Biochemist: Which surface of the target, a DUF4406 domain-containing protein, does this 71-residue minibinder cover?

The target sequence: MTQTKGVVYLAGPISSNLDGYQREFSIARELVRGAGYTTVDSTFLPLGLKENDYMRISLAVLEAADTVVALKGWTHSQGAQIEWAYAQRTGKRRLTLAQFCEENNILNAPEDTEVGKREKAG

The starting binder: QNYMSPDMEPIFKNAVAMLVTDDPDAPNPSLSDSAQRVARALYKDLRKLDQLKGKTAEQILKLFMQQRKKQ

Here is the predicted structure of the unmutated complex.
């Protein structure tokens, strides 16, 4: 018997953030999994795939999920924007990571001794 | 090094097993129903990739899990 609250697809920039996307997705995975969800995303796909194959497979994974959580910078990623719009058109629940954290009380102040800095300084 | 999440890794491995055996209906008791749903969705679309044709499961797993090697 499974114990997760459901499956969350993580939508965020990859090709426009090649130096940092793995960290951004890892952070989001920890937060969302910590709240009791299973996470899936498209970061397992090789970077050399044709764009239509990349999008088709990514949307298939998204379609099998219950909820989409959009990561930092998603509004500047065409892939993430497409995933968000697809989720909207198909009736899936949609949250930004900030909204997800608010809903689940993840950004509670008692742990303010974290690294402290935003991933994007400046 | 590890480019696949703990949840995604068993899902992907299951989809690859479906792909090389061409059998998406085999039960996998180690996956939840929702995780297996994702694995079947992956299988349907991975089988359309020409670059995977004729490869063994080991070759496919290596392509996706180890091709993001250092530099």
């Amino acid at each position: 018997m499974t114990q997760t609250k459901g499956v969350v697809y993580l939508a965020g920039p990859i090709s426009s953030n090649l130096d940092g996307y793995q960290r951004e997705f890892s952070i989001a995975r920890e937060l969302v999994r910590g709240a009791g969800y299973t996470t899936v995303d498209s970061t397992f796909l090789p970077l050399g795939l044709k764009e239509n194959d990349y999008m088709r497979i990514s949307l298939a994974v998204l379609e099998a999920a219950d909820t989409v959580v959009a990561l930092k910078g998603w509004t500047h990623s065409q892939g993430a924007q497409i995933e968000w719009a697809y989720a909207q058109r198909t009736g899936k629940r949609r949250l930004t990571l900030a909204q997800f954290c608010e809903e689940n009380n993840i950004l509670n102040a008692p742990e303010d001794t974290e690294v402290g800095k935003r991933e994007k300084a400046g | 090094q590890n480019y696949m999440s703990p949840d995604m890794e068993p899902i992907f491995k299951n989809a690859v097993a479906m792909l090389v055996t061409d059998d998406p209906d085999a039960p996998n008791p180690s996956l939840s129903d929702s995780a297996q749903r994702v694995a079947r969705a992956l299988y349907k679309d991975l089988r359309k990739l020409d670059q995977l044709k004729g490869k063994t499961a080991e070759q496919i797993l290596k392509l996706f899990m180890q091709q993001r090697k250092k530099q």

Structural biologist: It covers a hydrophobic patch formed by the target's Phe44 loop and the helix bearing Ile57, bordered by charged residues. All structures and binding verdicts here come from computation, not measurement.

Biochemist: What comes of mutating the binder's methionine 8 to valine and arginine 68 to glutamine?

Structural biologist: The variant matches its parent by the score, so the parent stays. In the first helix, valine keeps methionine's contacts with target Val40 and Phe44. Gln68 gives up arginine's hydrogen bond to target Tyr21, apparently at little cost.

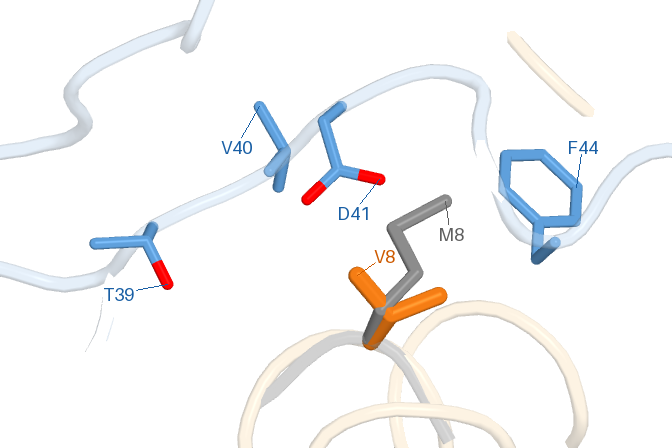
Methionine 8 to valine near target Val40 and Phe44, with old side chain gray, new orange and target residues blue. These views use one predicted model apiece and draw its polar contacts as dashes; the text follows the consensus of the predictions, so the two can differ.

Biochemist: And tyrosine 3 to asparagine with leucine 63 to methionine?

Structural biologist: Predicted affinity is about the same. The smaller Asn3 only brushes target Gln22, where tyrosine rested, and either residue at 63 just grazes target Pro46.

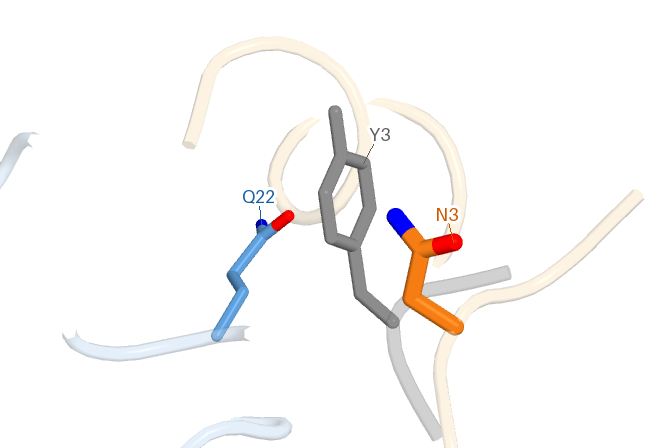
Tyrosine 3 to asparagine beside target Gln22.

Biochemist: Glutamine 67 to glycine and lysine 69 to glycine, in the tail?

Structural biologist: This variant is superior by the score and becomes the parent. Neither old residue held the target steadily. Now Gly67 makes a backbone-to-backbone hydrogen bond with target Leu47, while binder Arg68 trades its bond to target Tyr21 for contact with Ile14 and Leu45. Glycine's flexibility may let the tail settle, though neither mutation can be credited individually.

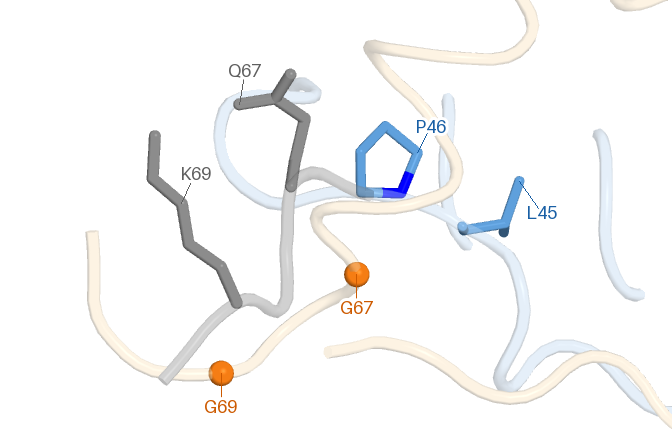
Both glycine mutations near target Leu45 and Pro46, with the old binder laid onto the new pose.

Biochemist: Isoleucine 11 to threonine with arginine 68 to glutamate?

Structural biologist: The pair is far less likely to bind, by the model, which cannot place it reliably. Ile11 only skimmed target Val40, but Arg68 now hydrogen-bonds to the backbone of target Ser42 and Leu45. A shorter, acidic residue probably cannot substitute, though threonine may also disturb the first helix.

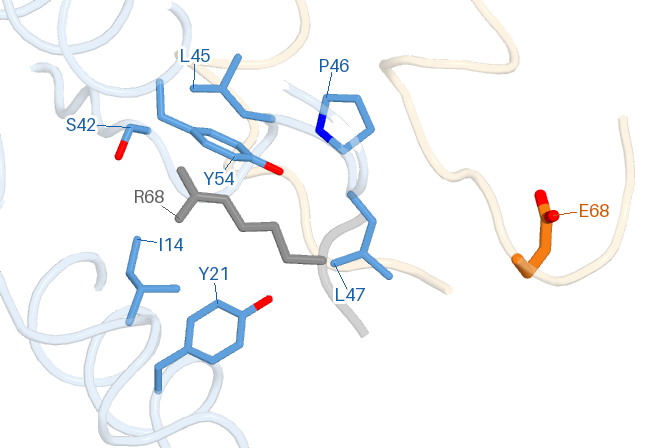
Arginine 68 to glutamate near target Ser42 and Leu45, with the variant laid onto the parent's pose.

Biochemist: Leucine 42 to phenylalanine, in the second helix?

Structural biologist: That is expected to reduce affinity sharply, and no dependable pose emerges. Leucine sits against target Phe44, and a rigid ring may be too bulky there.

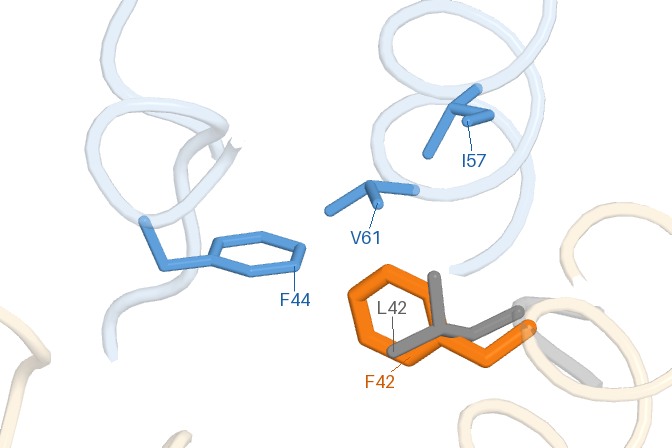
Leucine 42 to phenylalanine among target Phe44, Ile57 and Val61.

Biochemist: What about leucine 49 to isoleucine with arginine 68 to histidine?

Structural biologist: It is greatly inferior by the score. In its loop, Ile49 keeps target Ile57 but exchanges Asp53 for the target's own Leu49. His68 finds hydrogen bonds, including to target Tyr21, yet loses Ile14, Pro46 and Tyr54. Arginine's reach may be missed, but either mutation could be responsible.

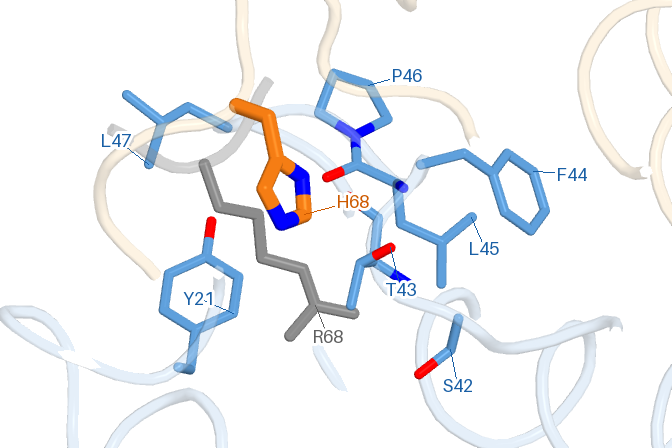
Arginine 68 to histidine near target Tyr21, Thr43 and Leu45.

Biochemist: Aspartate 45 to histidine with lysine 70 to arginine?

Structural biologist: By the model, binding is less likely. In the second helix, Asp45 forms a salt bridge with target Arg56 and touches Ile57 and Ala60; histidine retains only Ala60. Either residue at 70 hardly reaches target Leu47, so the lost charge pair is the likelier cause.

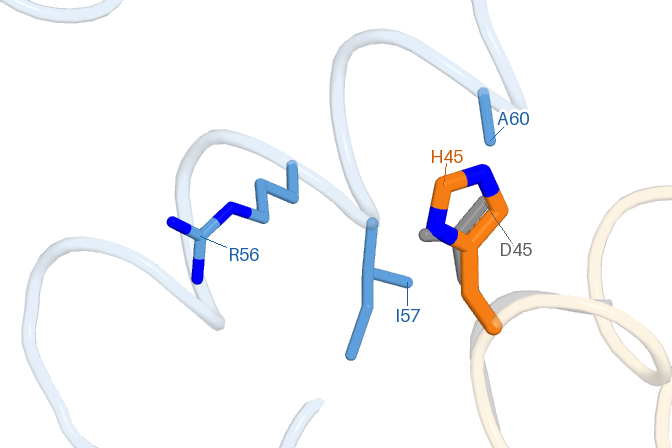
Aspartate 45 to histidine beside target Arg56, Ile57 and Ala60.

Biochemist: Lysine 70 to phenylalanine alone?

Structural biologist: The score is essentially level. The ring finds no lasting partner, and lysine had only a faint contact with target Leu47 to lose.

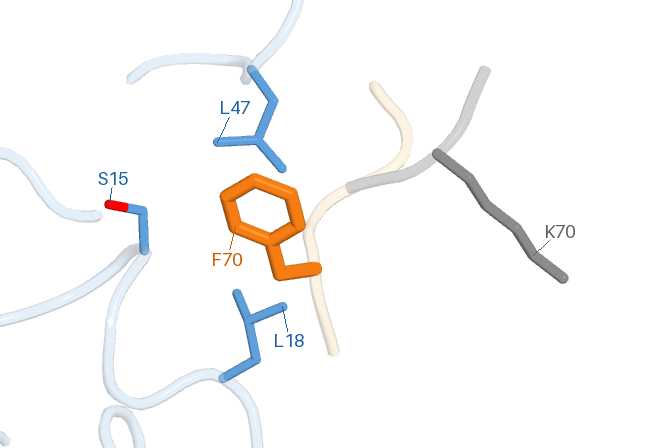
Lysine 70 to phenylalanine near target Leu47, with the old binder laid onto the new pose.

Biochemist: Glutamine 51 to phenylalanine with phenylalanine 64 to tyrosine?

Structural biologist: Together they are expected to reduce affinity greatly. Loop residue Phe51 gains contact with target Leu49, but Tyr64, in the third helix, keeps only target Phe44, losing Leu45 and Pro46. Binder Asp45 also loses its backbone hydrogen bond to target Arg56.

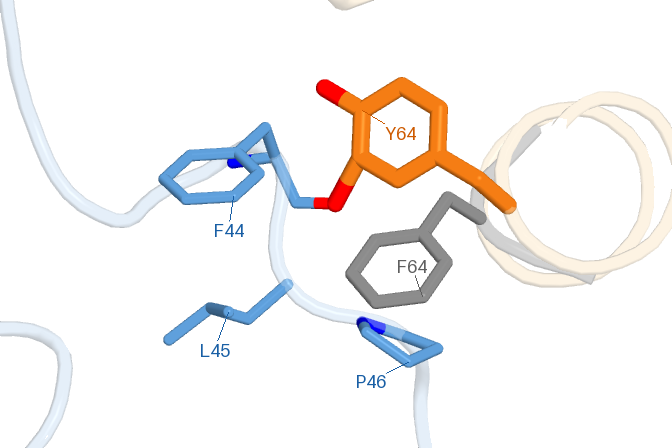
Phenylalanine 64 to tyrosine by target Phe44, Leu45 and Pro46.

Biochemist: Leucine 46 to isoleucine?

Structural biologist: The variant is inferior by the score. Isoleucine meets target Ile57 more fully, so contacts don't explain it; branching near the backbone may suit the second helix less well.

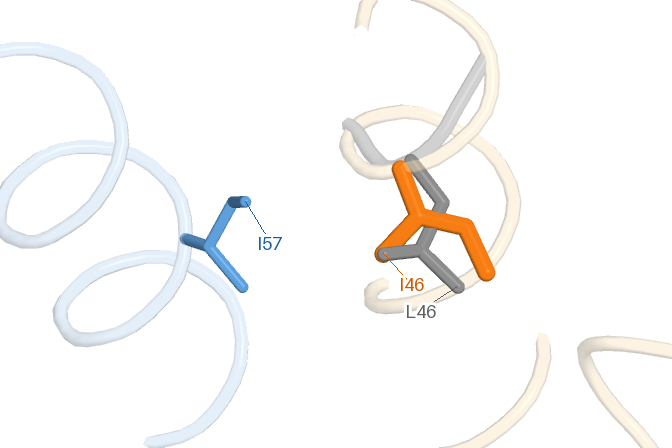
Leucine 46 to isoleucine beside target Ile57.

Biochemist: Leucine 42 to tyrosine?

Structural biologist: It is much less likely to bind, by the model, and its placement is unreliable. As with phenylalanine, the space beside target Phe44 seems too tight for a ring.

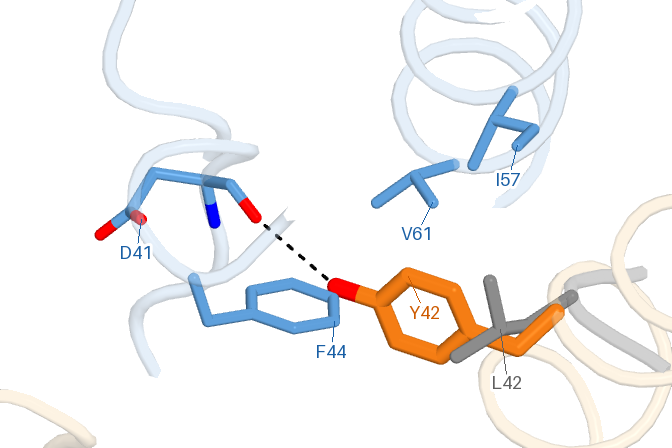
Leucine 42 to tyrosine near target Asp41, Phe44, Ile57 and Val61.

Biochemist: Phenylalanine 64 to tyrosine by itself?

Structural biologist: This is expected to reduce affinity, though less than when paired with Phe51. The ring still touches target Phe44, Leu45 and Pro46, so no lost contact accounts for it. The hydroxyl may be unwelcome in such nonpolar surroundings.

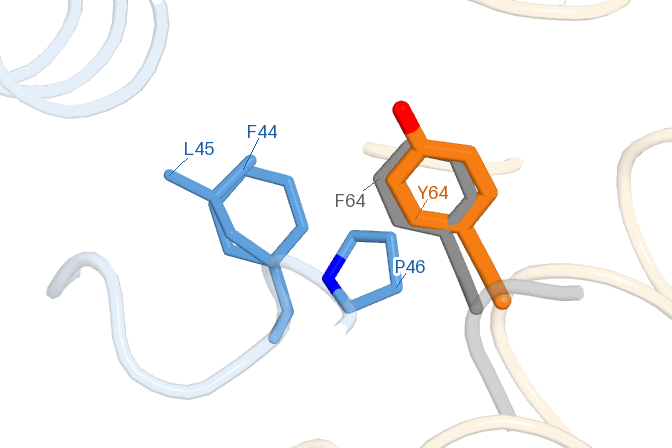
The lone phenylalanine 64 to tyrosine mutation against target Phe44, Leu45 and Pro46.

Biochemist: Serine 34 to alanine, early in the second helix?

Structural biologist: By the score, it is inferior. Alanine rests on target Val7, which serine only grazed, so the contacts leave the decline unexplained.

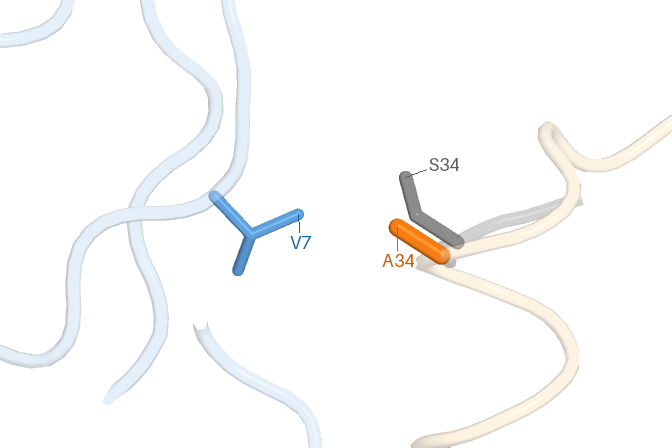
Serine 34 to alanine next to target Val7.

Biochemist: Aspartate 45 to glutamate?

Structural biologist: That is expected to enhance affinity greatly, and it joins the glycines in the new parent. The contacts are unchanged: a salt bridge and backbone hydrogen bond with target Arg56, plus Ile57 and Ala60. Perhaps the extra methylene lets the charges meet with less strain, and glutamate generally suits helices better.

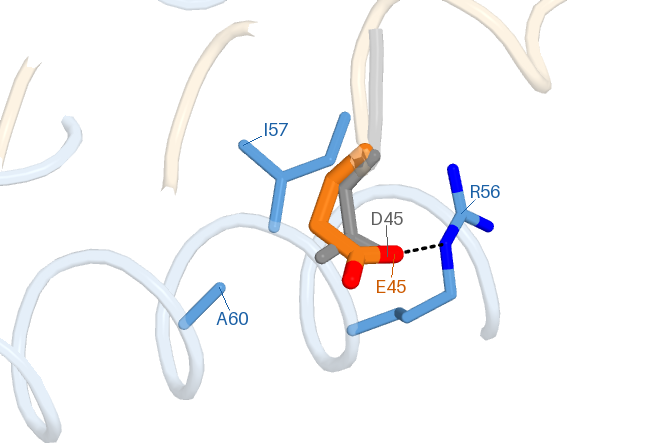
Aspartate 45 to glutamate beside target Arg56, Ile57 and Ala60.

Biochemist: Proline 6 to isoleucine, just before the first helix?

Structural biologist: The model finds this less likely to bind. Proline lay against target Arg33, whereas isoleucine has no steady partner. The pose shifts, gaining contacts along target Thr38 to Val40, but binder Met4, Ser5 and Asp7 lose theirs with target Phe44, Arg29 and Arg33, respectively. Proline's rigidity probably positions this stretch.

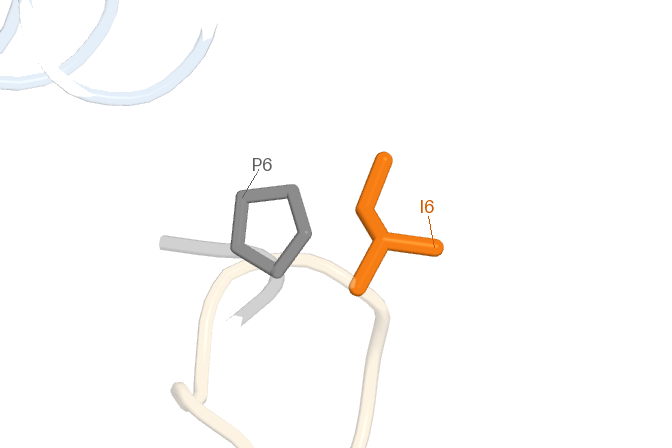
Proline 6 to isoleucine, with the old binder laid onto the new pose and no target residue close enough to draw.

Biochemist: Proline 27 to valine with leucine 31 to tyrosine?

Structural biologist: Expected affinity hardly moves. Both loop positions were free of steady target contact, and Val27 remains so. Tyr31 reaches target Met1, but that chain end may be too mobile to help.

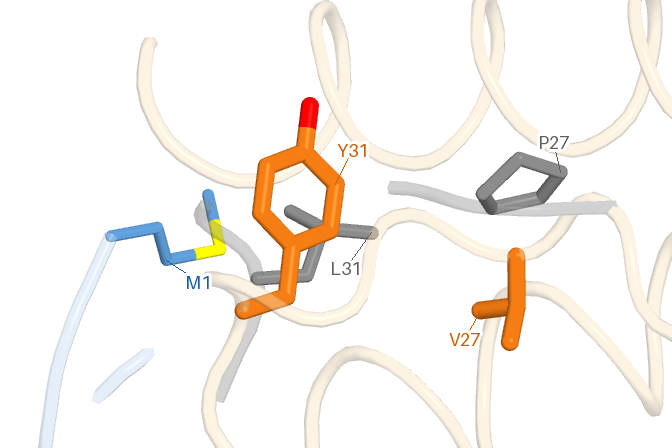
Proline 27 to valine and leucine 31 to tyrosine, with target Met1.

Biochemist: Serine 34 to aspartate with lysine 48 to aspartate?

Structural biologist: By the model, this is about as likely to bind as the parent. Asp48 removes a positive charge near target Arg56 but scarcely touches it. Asp34 meets target Val7 while approaching the like-charged Asp66. The effects may cancel.

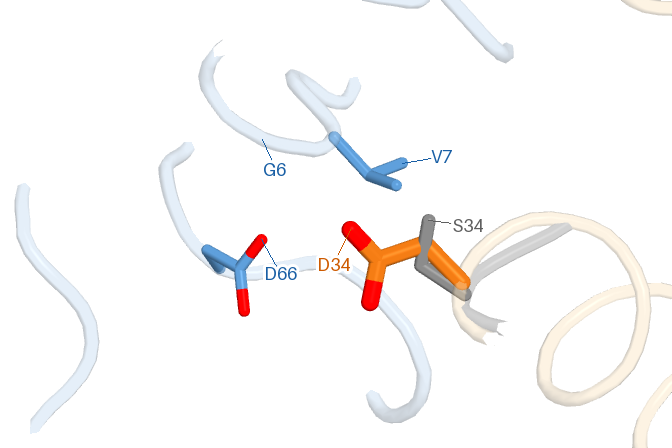
Serine 34 to aspartate near target Val7 and Asp66.

Biochemist: Leucine 31 to alanine with serine 32 to threonine?

Structural biologist: It is comparable by the score, and the parent stands. Ala31 brushes target Met1, and Thr32 leans on it, whereas serine grazed target Gln3. Again, touching this terminus seems to add little.

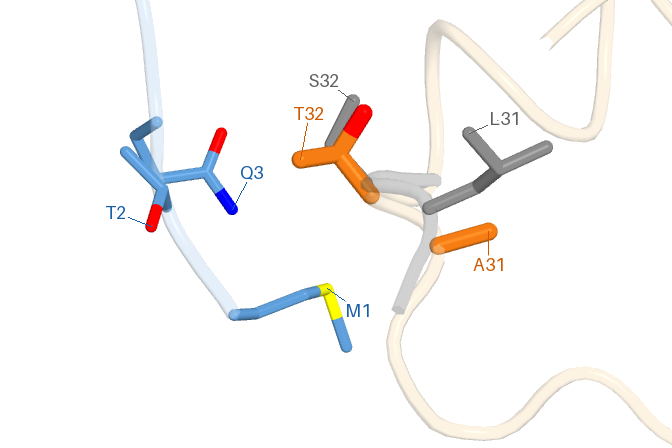
Leucine 31 to alanine and serine 32 to threonine near target Met1, Thr2 and Gln3.

Biochemist: Which design comes out best overall?

Structural biologist: The one carrying Gly67, Gly69 and Glu45. It is far superior to the start by the score, with a confidently predicted interface.

Its sequence: QNYMSPDMEPIFKNAVAMLVTDDPDAPNPSLSDSAQRVARALYKELRKLDQLKGKTAEQILKLFMQGRGKQ

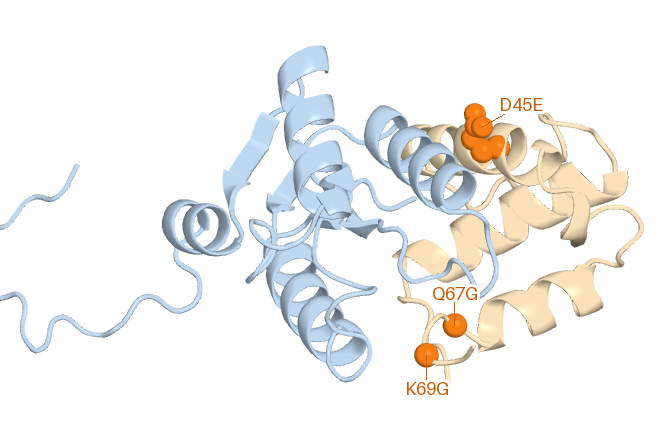
The final complex, with target pale blue, binder pale orange and side chains differing from the start as orange spheres.

Biochemist: So what does this target want from a binder?

Structural biologist: The predictions favor nonpolar cover for target Phe44, supplied by binder Met4, Met8, Phe12, Leu42 and Phe64. Around that core, binder Glu45 pairs with target Arg56, the clearest single gain. Binder Asp7 and Arg37 bridge to target Arg33 and Asp66, although neither is varied here. The favored tail has glycines flanking Arg68, letting it hydrogen-bond along the target's loop.

On the binder, the predictions argue against rings at 42, a hydroxyl on the ring at 64, isoleucine at 6 or 46, and alanine at 34. Losing the acid at 45, or the arginine between the glycines, also looks costly, though that evidence comes from paired mutations. Extra contact with the target's N-terminus brings no evident predicted gain.